# Side-chain changes in an antibody Fv against a carrier domain-containing protein

The site on this carrier domain-containing protein posed a mixed chemical problem. Aspartates and exposed backbone groups, which are costly to strip of water, lay beside helices bearing methionine and isoleucine, and one antibody Fv had to accommodate both. All structures and binding outcomes here were computed rather than measured.

Target sequence: MERNEVLEQLQGIFRSVLNEPELQLNFDMSTNDIDNWDSITNMTIISEIESRYGIHFKMRDIIKSKNVGDMCDVIIRNS

Starting design: VH: QVQLVQSGAEVKKPGASVKVSCKAFGYDFTTQTLHWVRQAPGQGLEWVGWIKPGRGKTNYAQKFQGRVTMTRDTSISTAYMELSRLRSDDTAVYYCARGFFNFFMGLIWGQGTMVTVSS VL: DIQMTQSPSSVSASVGDRVTIACRASESIVYVPNWYQQRPGKAPQLLIMAEDILHSGVPSRFSGSGSGTDFTLTINSLQPEDFATYYCQQISSSAVTFGGGTKLEIK

Predicted complex (target, then binder):
Amino acid sequence: MERNEVLEQLQGIFRSVLNEPELQLNFDMSTNDIDNWDSITNMTIISEIESRYGIHFKMRDIIKSKNVGDMCDVIIRNS
Amino acid sequence: QVQLVQSGAEVKKPGASVKVSCKAFGYDFTTQTLHWVRQAPGQGLEWVGWIKPGRGKTNYAQKFQGRVTMTRDTSISTAYMELSRLRSDDTAVYYCARGFFNFFMGLIWGQGTMVTVSS
Amino acid sequence: DIQMTQSPSSVSASVGDRVTIACRASESIVYVPNWYQQRPGKAPQLLIMAEDILHSGVPSRFSGSGSGTDFTLTINSLQPEDFATYYCQQISSSAVTFGGGTKLEIK
């Protein structure tokens, strides 16, 4: 699965969960770049990703993910 | 090496305001959420709130809503916490603390700033 | 808000002992609590993230475990430098909350 394809799919998830329909997601974005991305919405985002890809995020993967790009790489590695 | 260096101790009278600063070293200040936590003498830890330094988004504990303001100056990698209408029970050490990837896990703490409120 | 109840509030133990400190959440939590050590007169310091990930420089005698509402910090082979107060912290709600602390006294 291509990194950019995963990014596009994450953008849809982020827009829906964060109620930000015009959000343009990029690999370098972190929680500091997206106001509504907090610990609660992150739990929902992770749950949606796990459901969509049939994967499970280990807590270590969540802690080590510094940006959207890292999240994409976890998805690719586990898909 | 990540380090948070806070401003010096303050002595204030009831009704005044205090502004504590927290200068960050060793990481990109705009990439990590900064928390403020206080500890009254002999007591436990009490979360005051956080700021996302990039855009300045804040979230305050309900107890402090309306009395606390958290700001930052990204040009000098410095966060500020201002507490108004001080009371004697606001006497505490005030810590700034950096998180990891948003509100995740693990705070790295500054040295603390003692704020004493007495008449 | 999710309340964290720590027990015991204090404990006395000897060097070499195994000590267990408990932290109970008022409801089931998603993110495992963090643990901090605070020596007298010092800022808290991170010990453990995500149940069992030790912060850099933390001795392996420290470990965390638990799930749901019940979490523990264990210190194997207690050392004199472990005299401190220990706090758990949850981040599974919009407000961060800490346990009340457990003061560990070395005999």

Binder residues are marked HC (heavy chain) or LC (light chain), and unmarked residues belong to the target. Numbering is sequential along each chain and follows no antibody scheme. Each mutant was made from and compared with the template, meaning the best design up to that point.

## 1. HC Q32A

HC Gln32, in CDR-H1, only grazed target Asn32. Shortening it to alanine left computed binding about the same, and the starting design remained the template. The alanine also grazed Asn32, which gained hydrogen bonds from HC Thr33 and the HC Phe101 backbone, while some packing on Thr31 and Asn32 disappeared. Gains and losses may have cancelled.

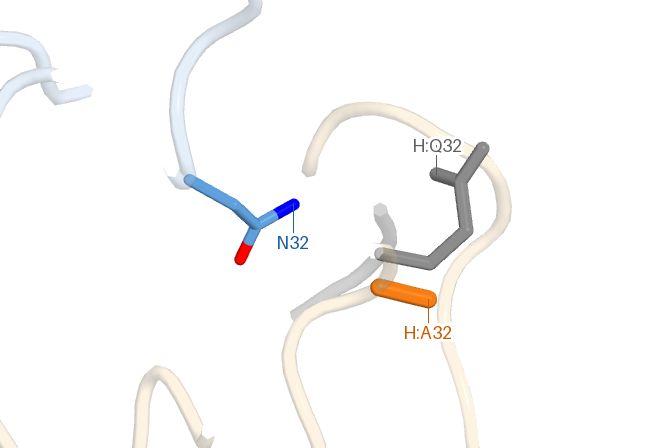
HC Q32A beside target Asn32, with the old side chain in gray, the new one in orange and the target in blue. Only one of the repeated predictions is pictured each time, with dashes for its possible hydrogen bonds; the text goes by what most predictions agree on, which may be fewer bonds.

## 2. LC I53Q

LC Ile53, in CDR-L2, rested against target Arg60. The change to glutamine was predicted to be harmless but offered no gain and was not kept. Glutamine hardly reached Arg60, and HC Phe101 and HC Phe104 lost some packing, so these contacts seemed to contribute little on balance.

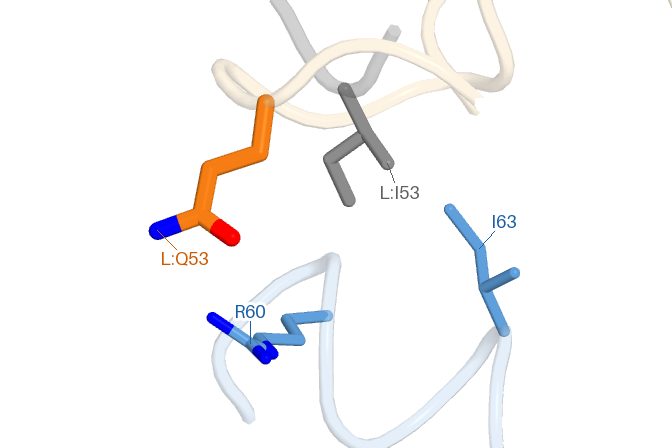
LC I53Q with target Arg60 and Ile63.

## 3. HC R55N

HC Arg55, in CDR-H2, lay at the fringe of target Asn32, Asp33 and Asp35. With asparagine there, predicted affinity decreased, and arginine was retained. The mutant could not be placed reliably on the target, leaving its contacts unknown. Removing a positive charge near these aspartates plausibly weakened an attraction that needed no tight packing.

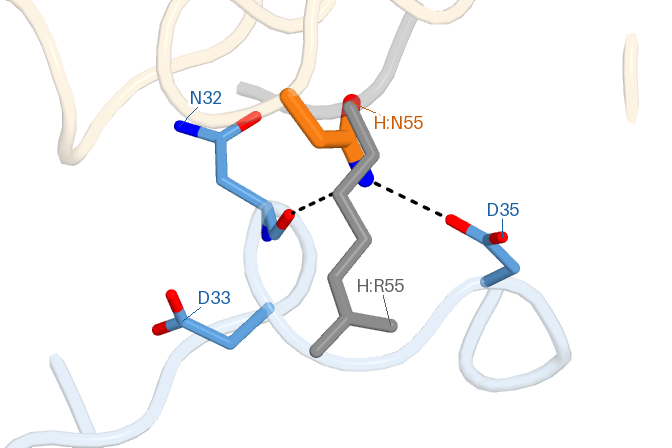
HC R55N with target Asn32, Asp33 and Asp35.

## 4. HC G54K

HC Gly54, also in CDR-H2, made only marginal contact with target Asn32. When it became lysine, computed binding went up sharply, and this mutant became the template.

HC Lys54 packed against Asn32 and Asp33, formed a salt bridge with Asp33 and hydrogen-bonded to Asn32 through its backbone. Elsewhere, HC Phe103 gained contact with Trp37, and HC Thr31 lost its backbone bond to Asn32. The likely benefit was a long, cationic side chain reaching a carboxylate that glycine could not engage.

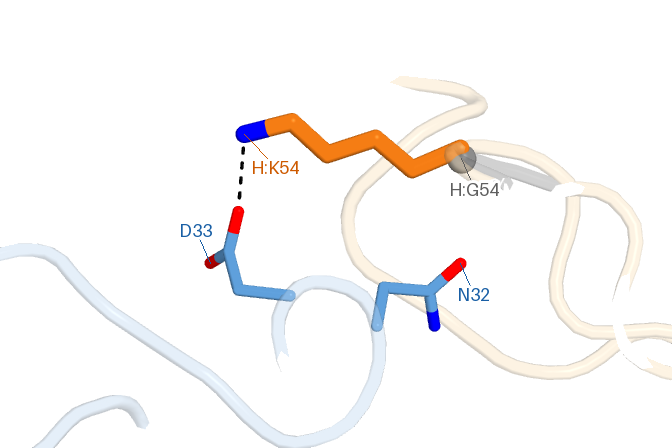
HC G54K with target Asn32 and Asp33.

## 5. LC S94T

LC Ser94, in CDR-L3, brushed target Ile40. Predicted affinity held about level with threonine, so serine stayed. Threonine's extra methyl group came with packing against Asp38 and Ile40, and LC Ala50 gained contact with Ile63, but the added surface apparently counted for little.

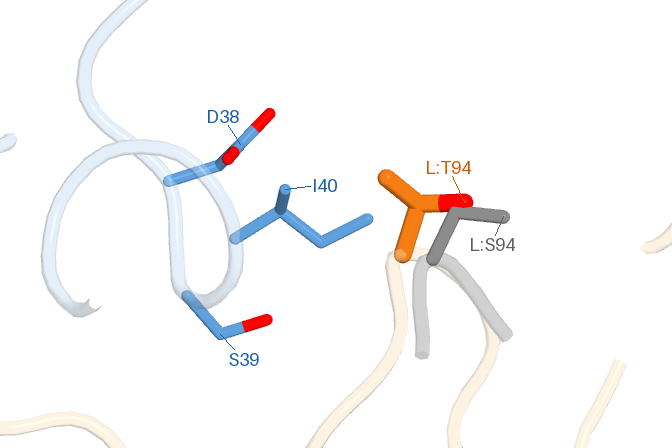
LC S94T with target Asp38, Ser39 and Ile40.

## 6. HC F100Y

HC Phe100 sat in CDR-H3 without any consistent contact with the target. Tyrosine was predicted to be neutral and was not adopted. It found no lasting contact either, which suggested that the added hydroxyl had no target partner within reach.

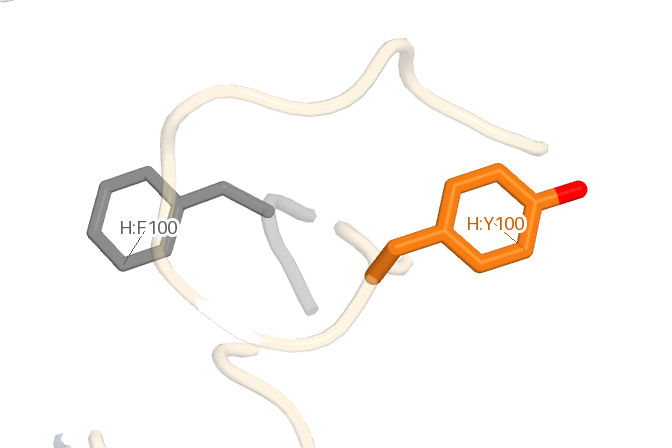
HC F100Y, with the old binder laid onto the new pose and no target residue close enough to draw.

## 7. HC T31H

In the template, HC Thr31 of CDR-H1 lightly touched target Ser30 and Asn32. Computed binding hardly moved with histidine, and the template stood. The imidazole ring made the same faint contacts, as might be expected at a rim position with room to spare.

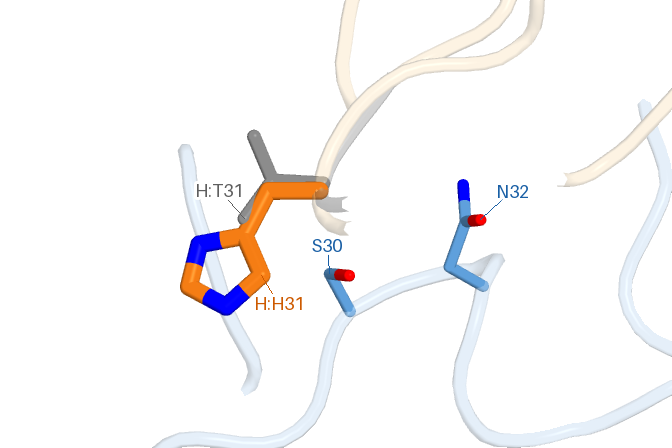
HC T31H with target Ser30 and Asn32.

## 8. HC K52H

HC Lys52, in CDR-H2, hydrogen-bonded to the backbone of target Thr31, Ile34, Asp35 and Trp37, and lay against Thr31 and Asn32. Replacing it with histidine was predicted to be very harmful, so lysine stayed.

No dependable model of the mutant complex emerged. Lysine's ammonium group probably sat in a cluster of backbone carbonyl oxygens, which a shorter, stiffer and mostly uncharged histidine would struggle to satisfy.

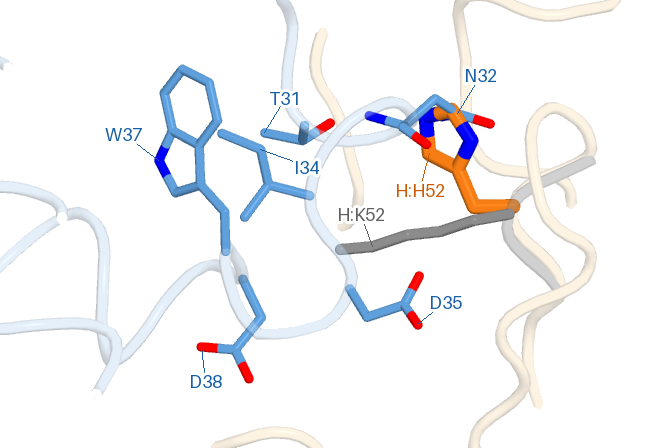
HC K52H laid onto the earlier design's pose, with target Thr31, Asn32, Ile34, Asp35, Trp37 and Asp38.

## 9. LC V30F

LC Val30, in CDR-L1, packed against Met43 on a target helix. Predicted affinity increased with phenylalanine, and the change joined HC G54K in the template.

The ring kept the Met43 contact and extended to Ile46 and Ile62. Fuller coverage of this nonpolar patch probably outweighed the accompanying losses, namely the HC Lys54 backbone bond to Asn32 and HC Phe101 packing on Ser65.

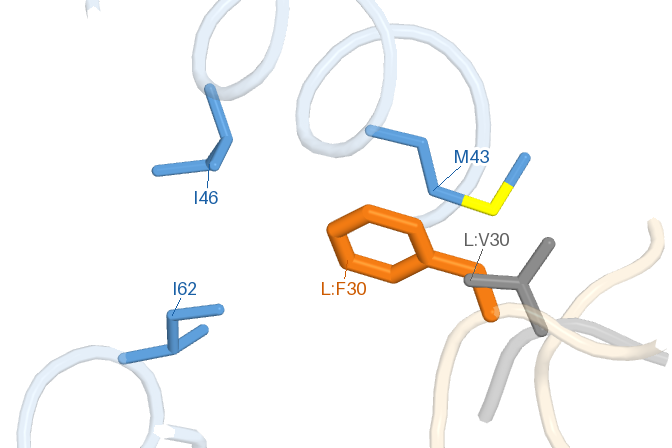
LC V30F with target Met43, Ile46 and Ile62.

## 10. HC F103L

HC Phe103, in CDR-H3, lay against target Thr31 and Asn42 in this template. Leucine left computed binding essentially unchanged and was not carried forward. It gave up that packing and only skimmed Ile63 and Ser65. The contacts did not explain why the loss cost so little.

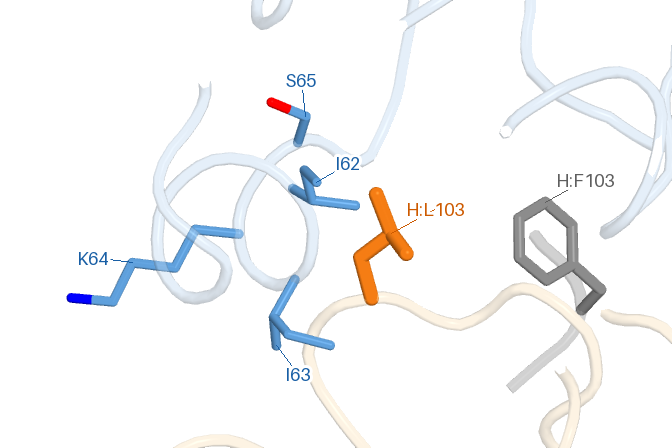
HC F103L with target Ile62, Ile63, Lys64 and Ser65, the old binder laid onto the new pose.

## 11. LC S94A

LC Ser94 still sat at the edge of target Ile40. Changing it to alanine was predicted to be harmless, though no improvement, and the template was kept. Alanine made the same slight contact, implying that the serine hydroxyl did little at the interface.

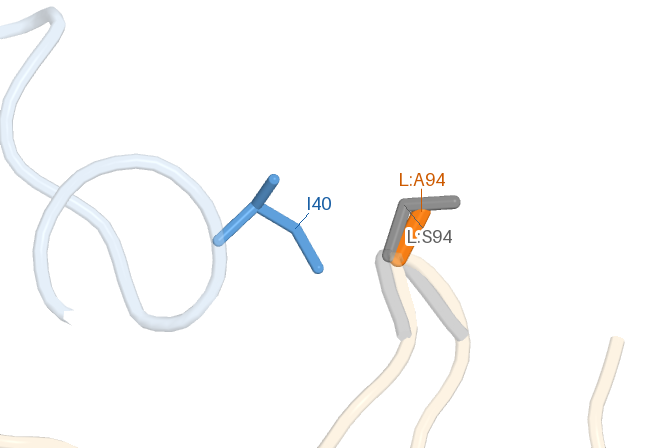
LC S94A with target Ile40.

## 12. LC S94L

The same LC Ser94, just within reach of target Ile40, was changed to leucine. Predicted affinity stayed about where it was, and serine remained. Leucine packed against Asp38 and Ile40, while LC Ile91 lost its backbone hydrogen bond to Ser39. These effects may have offset each other, but the similar results with threonine and alanine pointed more simply to a tolerant position.

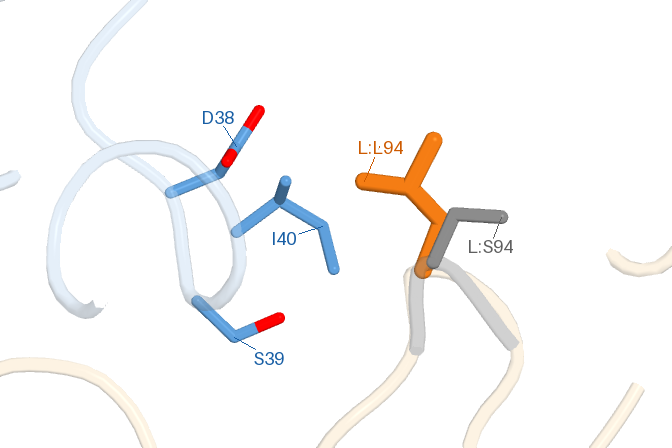
LC S94L with target Asp38, Ser39 and Ile40.

## 13. LC S92R

LC Ser92, in CDR-L3, made glancing contact with target Ile40 and Met43. With arginine, computed binding went down steeply, and the mutant was dropped.

LC Arg92 formed a backbone hydrogen bond to Ser39, and HC Lys54 regained its backbone bond to Asn32, so the contacts did not account for the decline. A bulky, charged group may have been hard to accommodate beside nonpolar side chains.

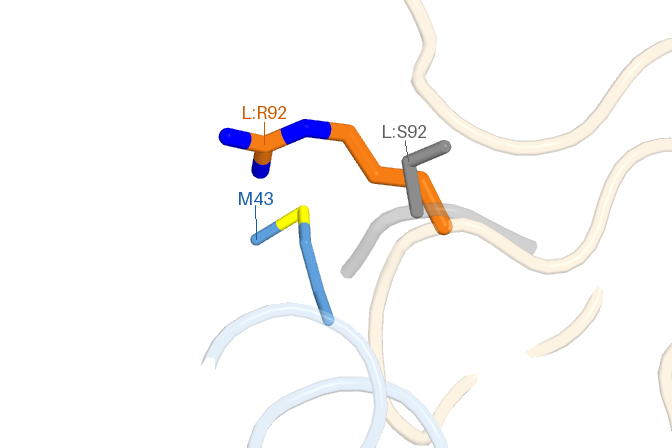
LC S92R with target Met43.

## 14. LC E51V

LC Glu51, in CDR-L2, had no persistent contact with the target. The change to valine was predicted to be harmful, and glutamate stayed.

Valine made no regular contact either, but the interface shifted. LC Phe30 lost its packing on Met43 and Ile46, and HC Arg55 its packing on Asp35, although HC Lys54 and HC Phe101 gained contacts. The effect was probably indirect, with glutamate perhaps helping to position the neighboring light-chain loops.

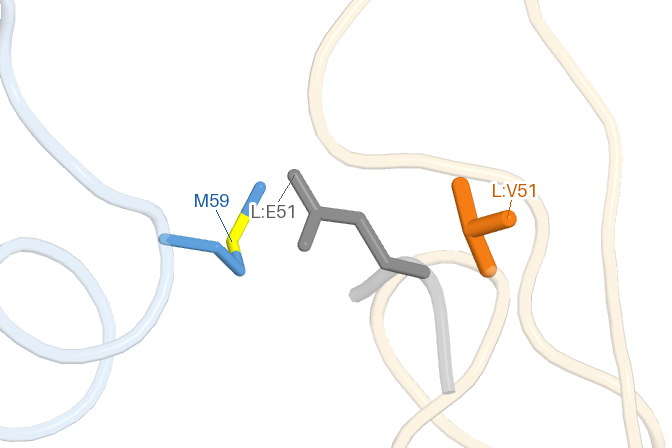
LC E51V with target Met59.

## 15. HC M105S

HC Met105, in CDR-H3, had packed against target Ile63 in the starting design but held no stable contact in the template. Predicted affinity increased with serine, and the change was kept.

Serine only just reached Ile63, and LC Tyr31 lost its packing on Met59, so the contacts offered no clear explanation. Removing a long, poorly engaged side chain may have let the loop settle more comfortably.

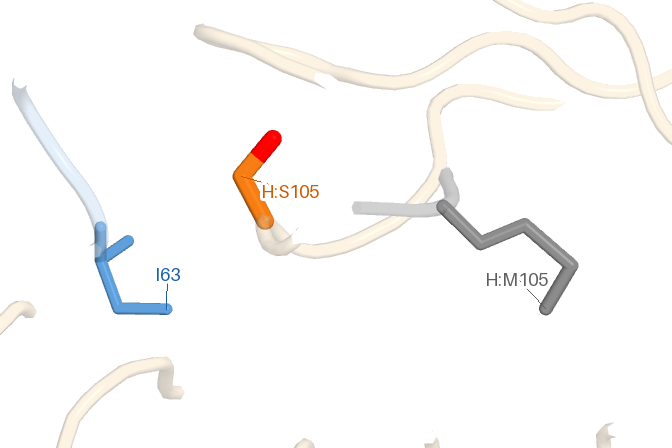
HC M105S with target Ile63, the old binder laid onto the new pose.

## The best design

The best design of the series carried HC G54K, HC M105S and LC V30F. Its predicted affinity was far higher than that of the starting design, and its interface was modelled with confidence.

Final design: VH: QVQLVQSGAEVKKPGASVKVSCKAFGYDFTTQTLHWVRQAPGQGLEWVGWIKPKRGKTNYAQKFQGRVTMTRDTSISTAYMELSRLRSDDTAVYYCARGFFNFFSGLIWGQGTMVTVSS VL: DIQMTQSPSSVSASVGDRVTIACRASESIFYVPNWYQQRPGKAPQLLIMAEDILHSGVPSRFSGSGSGTDFTLTINSLQPEDFATYYCQQISSSAVTFGGGTKLEIK

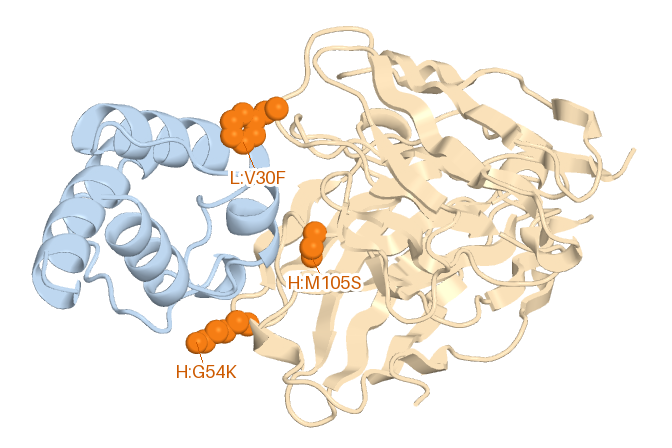
The whole final complex, with the target in pale blue, the binder in pale orange and the side chains that differ from the start as orange spheres.

## What this target wanted from a binder

The predictions favored long, positively charged side chains in CDR-H2, opposite the target's acidic stretch. In the final model, HC Lys52 bonded to the target backbone, HC Lys54 paired with Asp33 and HC Arg55 paired with Asp35. On the helices, they favored a large nonpolar side chain, with LC Phe30 spanning Met43, Ile46 and Ile62. Small, polar HC Ser105 was preferred to methionine.

Other modelled contacts came from positions that were never varied. HC Asn102 bonded to the backbone of Ile62, Ile63 and Ser65, LC Tyr31 bonded to Ser39 and Asn42, LC Ala50 lay against Met59 and Ile63, and LC Asp52 formed a salt bridge with Arg60. HC positions 31, 32, 100 and 103 and LC positions 53 and 94 tolerated the changes tried without benefiting from them.

The predictions argued against trading HC Lys52 or HC Arg55 for shorter, largely neutral residues, against arginine at LC position 92 beside Ile40 and Met43, and against valine in place of LC Glu51. Overall, they favored positive charge facing the aspartates and aromatic bulk over the nonpolar patch.